Changing an antibody Fv against a DUF86 domain-containing protein

The target was a DUF86 domain-containing protein, modelled with this sequence: MPRDARAYLADAIEACDAIVAAVEELDFQTYQGTRLVRSSVEREFILIGEALLVLSRVSEDIFASITQSRRIVDFRNQLTHQYPTVDDAIVWAIIEHDVPVLRTLTAP

The starting antibody Fv was: VH: EVQLVQSGAEVKKPGSSVKVSCKASGYTFTSSSIHWVRQAPGQGLEWIGYIIPDPGFTKYAQKFQGRVTLTSDKSTSTAYMELSSLRSEDTAVYYCARTPRGKNYLDVWGQGTTVTVSS VL: DIQMTQSPSSLSASVGDRVTITCRASEHIGRALSWYQQKPGKVPKLLIYNANKLAEGVPSRFSGSGSGTDFTLTISSLQPEDVATYYCQHLTTLSLTFGQGTRLEIK

Predicted starting complex, target first:
């Protein structure tokens, strides 16, 4: 794996860790009711999407091989262009099922 | 002790519906997703869909889209799977299983519910 | 959807043998792969998660390895009670996928 690709994957992992920390001990109702937490999580997803987008320019083969990479980039575009129409339930499902996968992409 | 306890066996006619329950205990029901998986006689495991009880978010396997409905009742800690327009090939053992929050695996499985579809 | 392809579909081995079963994902999934054991007449049971982590109560003769697209489940010394079908699994927000299963029997 090229050195630049590893750096962008590491950036994505760091953002995933921040999301996990931000929602730790929260249920969905508290998440939905806490604007500061939602904003922080949404910003971290934008950073993940940006890291994957840059990765696609450095190595299209690595980007294309990563599960859900295009879906995560599309989600980042939604967060940046369609605010405030963000569906919190979809964000929560991504936290529940996609973030755990993304956290394993660059682990030792 | 974390447990998922399912409703009893069902015998159904083609064209009818079945609703299987899955009662959770020993953990905070809203802290996990519930998956439904079936296994026809002599066959492998087949995923049907999942529900995240809070906020009630669902995803279904494409094969079952339009025939399956997953619901839950947070007050009784119970998940439900309803499968409609039953056919003989729907004869299977139906399992519920949970994914703990932040995990990507099924750590606890229900005992299974046998659904037999015959005329 | 991501396809999970197991190999072999079935195998027979003798008690004490080292057994390996492979699972190939159609896309890079990091280490987000789990293995399940289903003994005849029983419900499936988690063996391995995140490619190489042993679930609680699972004997140390079981191990997992791999990352990316290629994964292996190993039984270091086959025991009679290991007769089962083994499944690999991956989960995303969109779907959960099982491999087709590998049936393991004793010669």
């Amino acid at each position: 794996m090229p050195r630049d690709a590893r750096a962008y994957l590491a950036d994505a992992i760091e953002a995933c860790d921040a999301i996990v920390a931000a929602v730790e001990e929260l249920d969905f109702q508290t998440y939905q009711g806490t604007r500061l937490v939602r904003s922080s999580v949404e910003r971290e997803f934008i950073l993940i999407g940006e890291a994957l987008l840059v990765l696609s320019r450095v190595s299209e083969d690595i980007f294309a091989s990563i599960t859900q990479s295009r879906r995560i980039v599309d989600f980042r575009n939604q967060l940046t262009h369609q605010y405030p129409t963000v569906d919190d339930a979809i964000v929560w499902a991504i936290i529940e099922h996609d973030v755990p996968v993304l956290r394993t992409l660059t682990a030792p | 002790e974390v447990q998922l306890v399912q409703s009893g066996a069902e015998v159904k006619k083609p064209g009818s519906s079945v609703k299987v329950s899955c009662k959770a205990s020993g953990y905070t029901f809203t802290s996990s997703s519930i998956h439904w998986v079936r296994q026809a006689p002599g066959q492998g495991l087949e995923w049907i869909g999942y529900i995240i009880p809070d906020p009630g978010f669902t995803k279904y396997a494409q094969k079952f889209q339009g025939r399956v409905t997953l619901t839950s009742d947070k007050s009784t800690s119970t998940a439900y799977m309803e499968l409609s327009s039953l056919r003989s090939e729907d004869t299977a053992v139906y399992y519920c299983a949970r994914t703990p929050r932040g995990k990507n695996y099924l750590d606890v499985w229900g005992q299974g519910t046998t659904v037999t579809v015959s005329s | 959807d991501i396809q999970m392809t197991q190999s072999p579909s079935s195998l027979s081995a003798s008690v004490g043998d080292r057994v390996t079963i492979t699972c190939r994902a159609s896309e890079h999934i990091g280490r987000a792969l789990s293995w399940y054991q289903q003994k005849p007449g029983k419900v499936p049971k988690l063996l391995i998660y995140n490619a190489n982590k042993l679930a609680e109560g699972v004997p140390s003769r079981f191990s997992g390895s791999g990352s990316g697209t290629d994964f292996t489940l190993t039984i270091s010394s086959l025991q009679p009670e290991d007769v089962a079908t083994y499944y690999c699994q991956h989960l995303t927000t969109l779907s959960l996928t099982f491999g087709q299963g590998t049936r393991l029997e004793i010669k």

Binder residues carry HC for heavy chain or LC for light chain, and unprefixed residues belong to the target. Numbering is sequential along each chain. Structures and outcomes alike were computed, so statements about binding describe predicted interfaces that no experiment has checked.

The site was mostly helical. In the starting design, CDR-H2 lay against F28 and the stretch from A89 to H97, while CDR-H3 reached the backbone of V23 and L26. CDR-L1 met S65, T67, V101 and T104, and CDR-L3 sat around Q68, R71, H97 and D98. Each design was made from the running best and compared with it.

Design 1. HC N104T changed a CDR-H3 asparagine that only grazed P100. The change was predicted to be harmless but brought no gain, so the starting design remained the running best. The threonine rested against P100, a contact apparently too minor to matter.

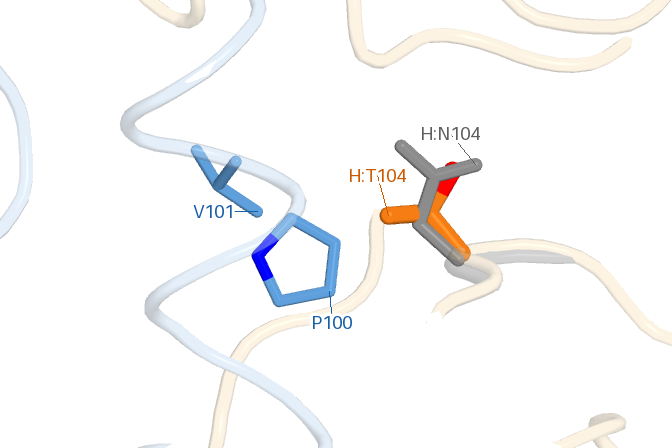
HC N104T near P100 and V101, with the old side chain gray, the new one orange and target residues blue. Dashes in these pictures mark polar contacts in a single prediction; the text goes by what most predictions agree on, which may be fewer bonds.

Design 2. HC Y50F was paired with HC R101P. The CDR-H2 tyrosine had leaned on H97, while the CDR-H3 arginine had hydrogen-bonded to the V23 and L26 backbone, touched W92 and formed a salt bridge with E96. The pair came out far behind in the prediction and was dropped. The binder could not be placed reliably. Proline cannot make arginine's polar contacts and phenylalanine lacks tyrosine's hydroxyl, so either change could have been responsible.

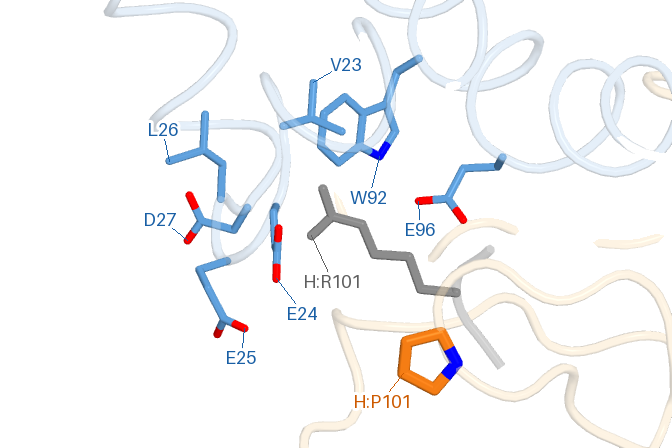
HC R101P with V23, L26, W92 and E96 of the target.

Design 3. LC R31Y came with LC T93V. The CDR-L1 arginine had contacted T104, and the CDR-L3 threonine had touched R71 and hydrogen-bonded to D98 and the A93 backbone. The predicted effect was strongly negative, and neither change was kept. No trustworthy complex emerged. Valine has threonine's shape without its hydroxyl, so lost hydrogen bonds were a plausible cause, although the new tyrosine may have contributed.

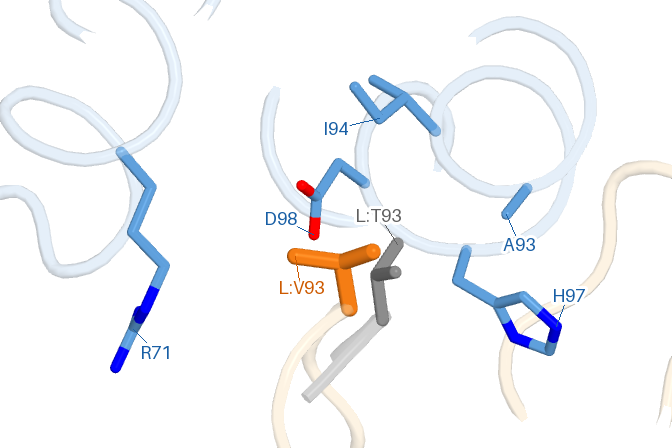
LC T93V beside target residues R71, A93 and D98.

Design 4. LC T92D replaced a CDR-L3 threonine that lay against Q68. The design came out about level in the prediction, leaving the running best unchanged. The aspartate formed a salt bridge with R71 but also sat near the negatively charged D98, so attraction and repulsion may have roughly cancelled.

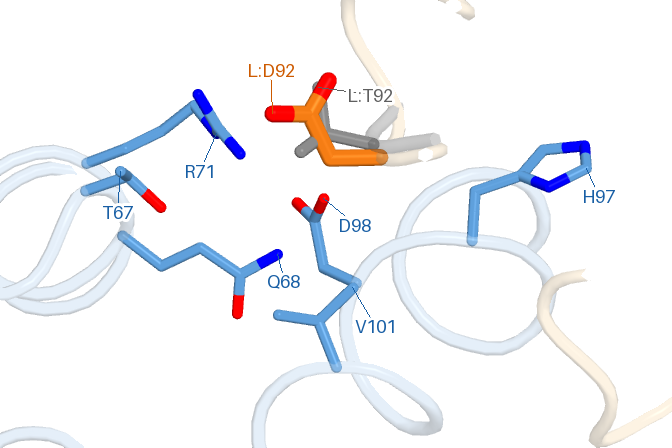
LC T92D among target residues Q68, R71 and D98.

Design 5. LC T92Q exchanged the same threonine beside Q68 for glutamine. This was predicted to be very harmful and was discarded. With no dependable pose, the reason was uncertain. Since aspartate had been tolerated, glutamine may have been too long, or lacked the charge to compensate by pairing with R71.

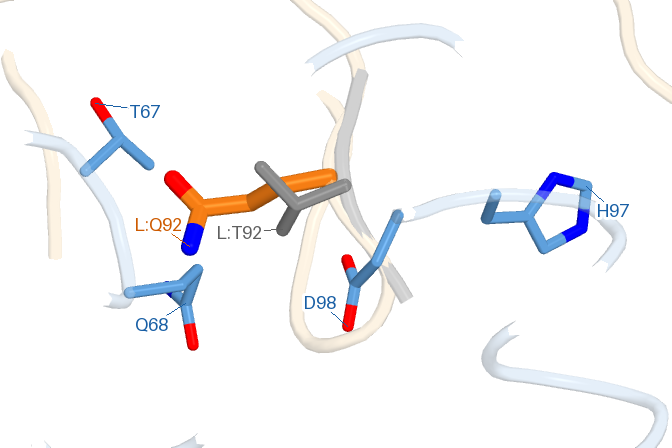
LC T92Q near target residues T67, Q68 and D98.

Design 6. HC P55A altered a CDR-H2 proline that rested on F28 and A89. The modelled interaction got stronger, and this design became the running best. Alanine kept the same partners, while neighbouring HC D54 gained contact with D27 and a hydrogen bond to the F28 backbone. Proline's ring restricts the backbone, so removing it probably let the loop settle more closely.

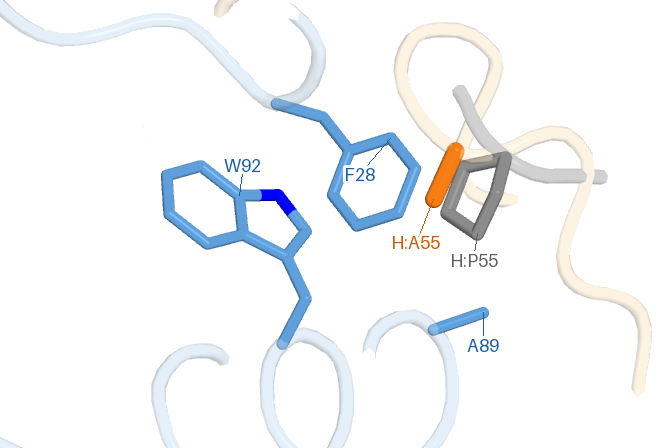
HC P55A with F28, A89 and W92 of the target.

Design 7. HC Y50R put arginine in place of the tyrosine lying against H97. It fell far behind in the prediction and was not kept. The complex had no reliable arrangement. A flexible, positively charged side chain was presumably a poor substitute for an aromatic ring beside the histidine.

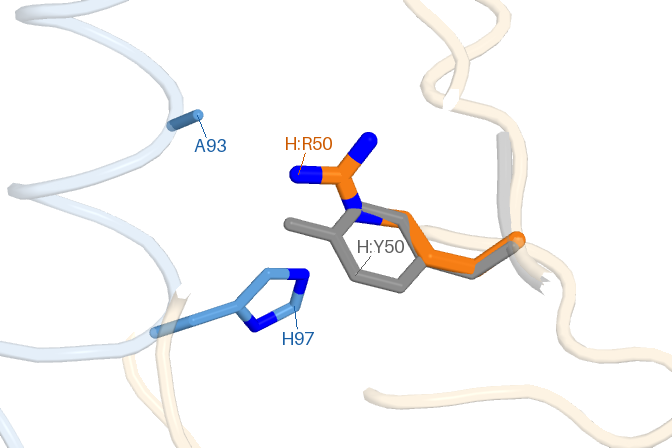
HC Y50R near target residues A93 and H97.

Design 8. HC K103S was combined with LC T92D. The CDR-H3 lysine had only brushed E96 and P100, and the threonine had touched Q68. The predicted effect was positive, and both changes joined the running best. The serine's backbone hydrogen-bonded to H97, and the aspartate again paired with R71 near D98. In addition, HC S33 gained a hydrogen bond to H97, HC T99 closed against H97, and the HC G102 backbone bonded to E96. Shortening the lysine may have let the heavy chain approach this helix. LC T92D alone had been neutral earlier, but the serine was never tried alone, so the gain may have needed both.

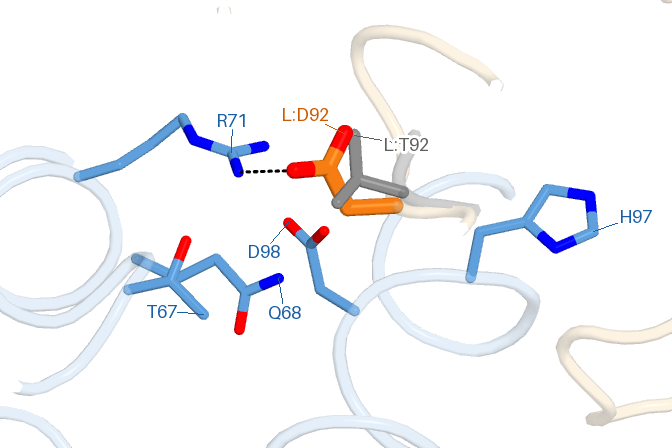
LC T92D with Q68, R71, H97 and D98 of the target.

Design 9. HC Y50H and HC A55L changed the tyrosine on H97 and the alanine on F28 and A89. Together they were expected to hurt badly, and both were dropped. No credible pose was available to inspect. Histidine may have offered too little ring surface, or leucine may have been too bulky for a space that had accepted proline and alanine.

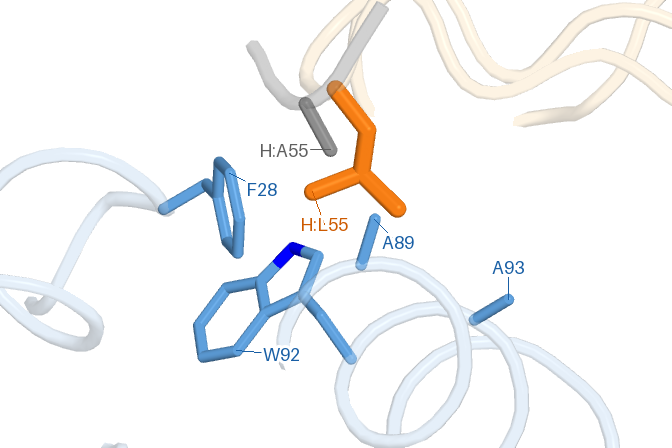
HC A55L beside target residues F28, A89, W92 and A93.

Design 10. HC A55L was next paired with HC T99R. The alanine had touched F28 and A89, and the CDR-H3 threonine had touched H97. The modelled interaction became much weaker, so the running best stood. The binder's position was again uncertain. Both changes added bulk, making crowding plausible, but leucine's share of the harm was never isolated.

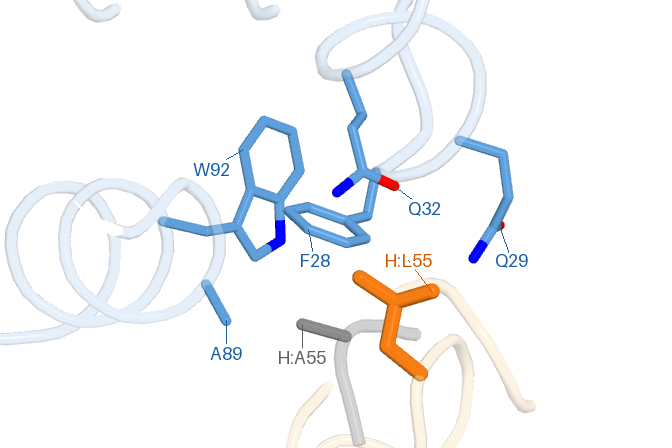
HC A55L near target residues F28, Q29, A89 and W92.

Design 11. HC S33L accompanied HC N104T. The CDR-H1 serine had hydrogen-bonded to H97, while the asparagine had skimmed P100 and V101. The pair was predicted to be severely harmful and was set aside. It gave no dependable structure of the complex. Because HC N104T had been harmless earlier, suspicion fell on leucine, which is larger than serine and has no hydroxyl, although the surrounding interface had since changed.

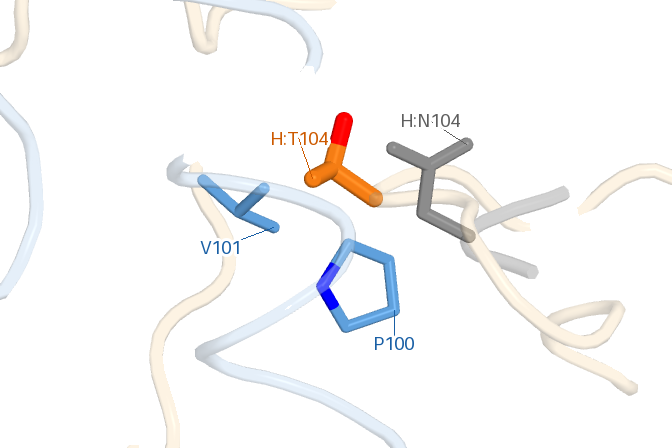
HC N104T with P100 and V101 of the target.

Design 12. HC N104Y was made with LC R31F. The asparagine had scarcely met P100 and V101, whereas the arginine by now lay along T104, A107 and P108, hydrogen-bonding to T104 and the A107 backbone. The predicted effect was negative and large, and neither change was retained. Tyrosine touched V101, and phenylalanine kept only packing against T104. Contacts from HC I52 to E96, LC E27 to T67 and LC H28 to the S65 backbone were lost, suggesting that one or both rings had shifted the binder.

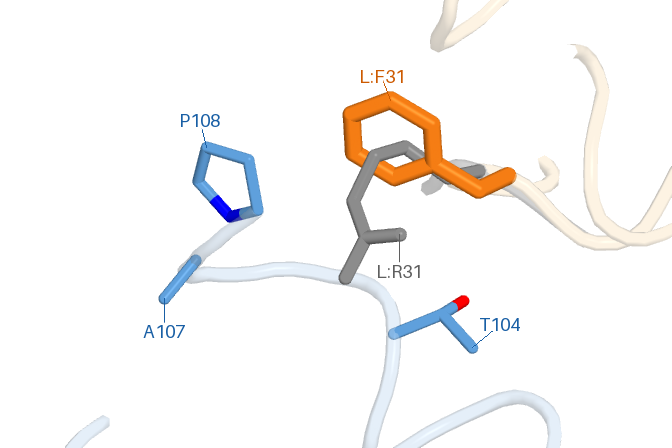
LC R31F beside target residues T104, A107 and P108.

Design 13. LC G30D gave a side chain to a CDR-L1 glycine that hardly reached T104 and L105. The design came out far behind in the prediction and was discarded. Locally it looked attractive: the aspartate touched L105 and hydrogen-bonded to T67, and other light-chain residues gained bonds to T67 and Q68. However, LC I2 and LC E27 lost contacts with T67, and HC G102 lost its bond to E96. Glycine's small size or flexibility may have mattered more to the overall fit than the added bonds.

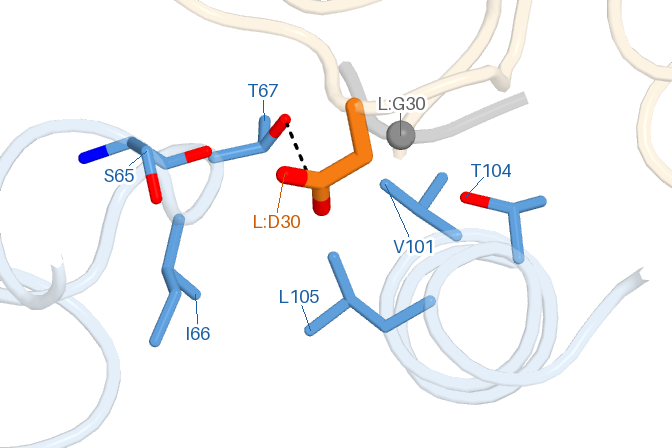
LC G30D among target residues S65, T67, T104 and L105.

Design 14. HC N104D and LC R31K replaced the asparagine near P100 and V101 and the arginine along T104, A107 and P108. The pair was expected neither to help nor to hurt, and was not carried forward. Aspartate hydrogen-bonded to H97 and touched P100, while lysine held T104 but gave up A107 and P108. A gain on one chain may have offset a loss on the other.

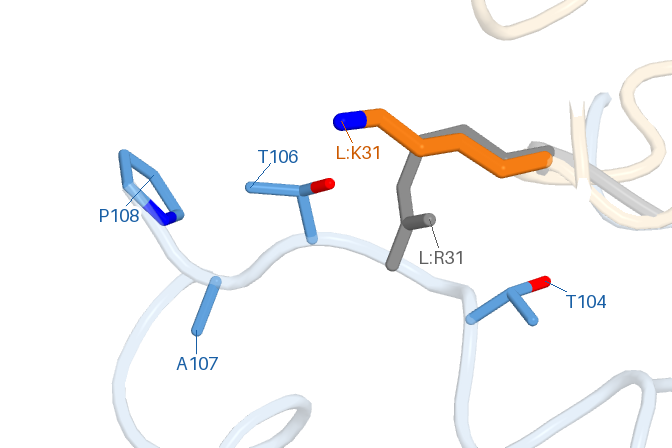
LC R31K near target residues T104, A107 and P108.

Design 15. HC R101K came with LC T93Y. The arginine had engaged W92, E96 and the V23 and L26 backbone, and the threonine had hydrogen-bonded to A93 and D98. This design came out ahead in the prediction and became the running best. Lysine gave up W92 and the E96 salt bridge but bonded to the backbone of V23, E24 and L26. Tyrosine kept the backbone hydrogen bond to D98 and spread across R71, A93, I94 and D98. Its ring may have repaid the loss of threonine's hydroxyl in a way valine could not, and lysine's charged tip suits backbone carbonyls, but neither change was tested separately.

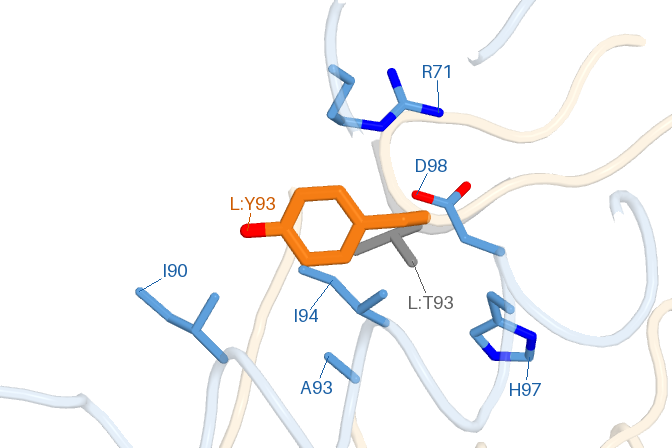
LC T93Y with R71, A93, I94 and D98 of the target.

Design 16. HC F57M was joined by LC L91T. The CDR-H2 phenylalanine had covered A89, I90 and A93, and the CDR-L3 leucine had pressed against H97. The modelled interaction got far weaker, and both changes were dropped. No convincing pose was found. Each change removed a hydrophobic shape that had fitted the helix, and either loss could have mattered.

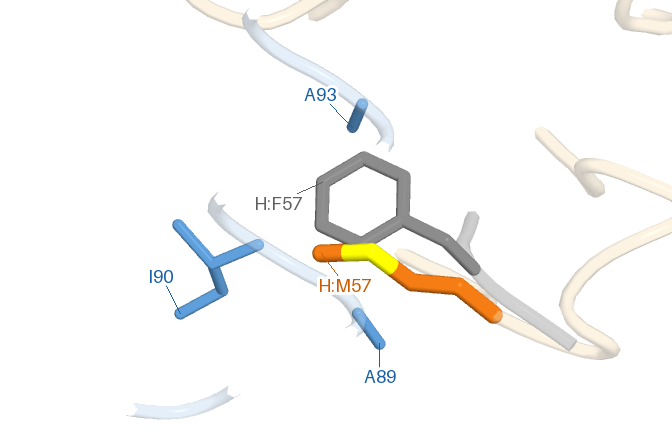
HC F57M beside target residues A89, I90 and A93.

Design 17. HC Y50D was paired with HC D54S. The tyrosine had rested on H97, while the aspartate had hydrogen-bonded to the F28 backbone and touched F28 and the similarly charged D27. The predicted effect was strongly negative, and the running best stayed. The new aspartate bonded to H97 and the serine's backbone to Q29, but HC S33 and HC T99 lost contacts with H97, and HC F57 left A89. Any relief of charge repulsion was apparently outweighed by a poorer fit, with the blame unresolved between the changes.

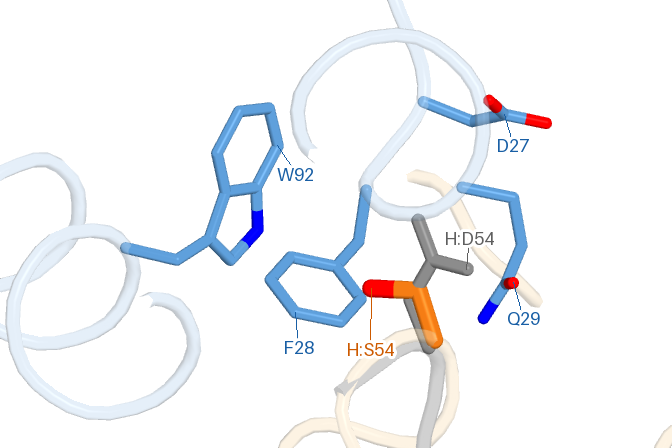
HC D54S near target residues D27, F28 and Q29.

The best design overall was design 15, which came out far ahead of the start in the prediction and had a confidently modelled interface. It carried HC P55A, HC R101K, HC K103S, LC T92D and LC T93Y.

Its sequence was: VH: EVQLVQSGAEVKKPGSSVKVSCKASGYTFTSSSIHWVRQAPGQGLEWIGYIIPDAGFTKYAQKFQGRVTLTSDKSTSTAYMELSSLRSEDTAVYYCARTPKGSNYLDVWGQGTTVTVSS VL: DIQMTQSPSSLSASVGDRVTITCRASEHIGRALSWYQQKPGKVPKLLIYNANKLAEGVPSRFSGSGSGTDFTLTISSLQPEDVATYYCQHLDYLSLTFGQGTRLEIK

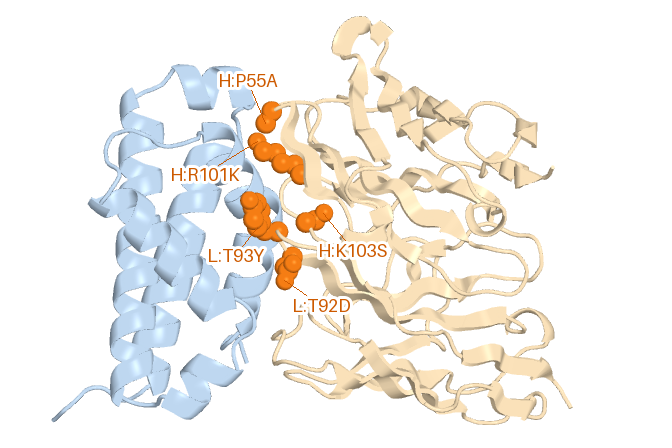
The whole final complex, with the target pale blue, the binder pale orange and side chains that differ from the start as orange spheres.

The predictions favored a binder that closely surrounded H97, with aromatic HC Y50, hydrophobic LC L91 and compact polar residues at HC S33, HC T99, HC S103 and HC N104. Nearby, they favored a small side chain at HC position 55 against F28 and A89, and rings at HC F57 and LC Y93 over the patch around A93. At the edges, the preferred design placed positive HC K101 by the V23 to L26 backbone, acidic LC D92 by R71, and positive LC R31 by T104, while the LC H28 backbone paired with S65 and T67.

The clearest things to avoid, each predicted to hurt on its own, were HC Y50R, LC T92Q and LC G30D. Every design that replaced HC Y50 fell far behind in the prediction. So did paired changes involving bulkier residues at HC positions 33, 55 or 99, proline at HC position 101, or a ring at LC position 31, although individual blame there remained uncertain. Overall, the predictions favored keeping both chains seated on the target over adding a local hydrogen bond at the expense of contacts elsewhere.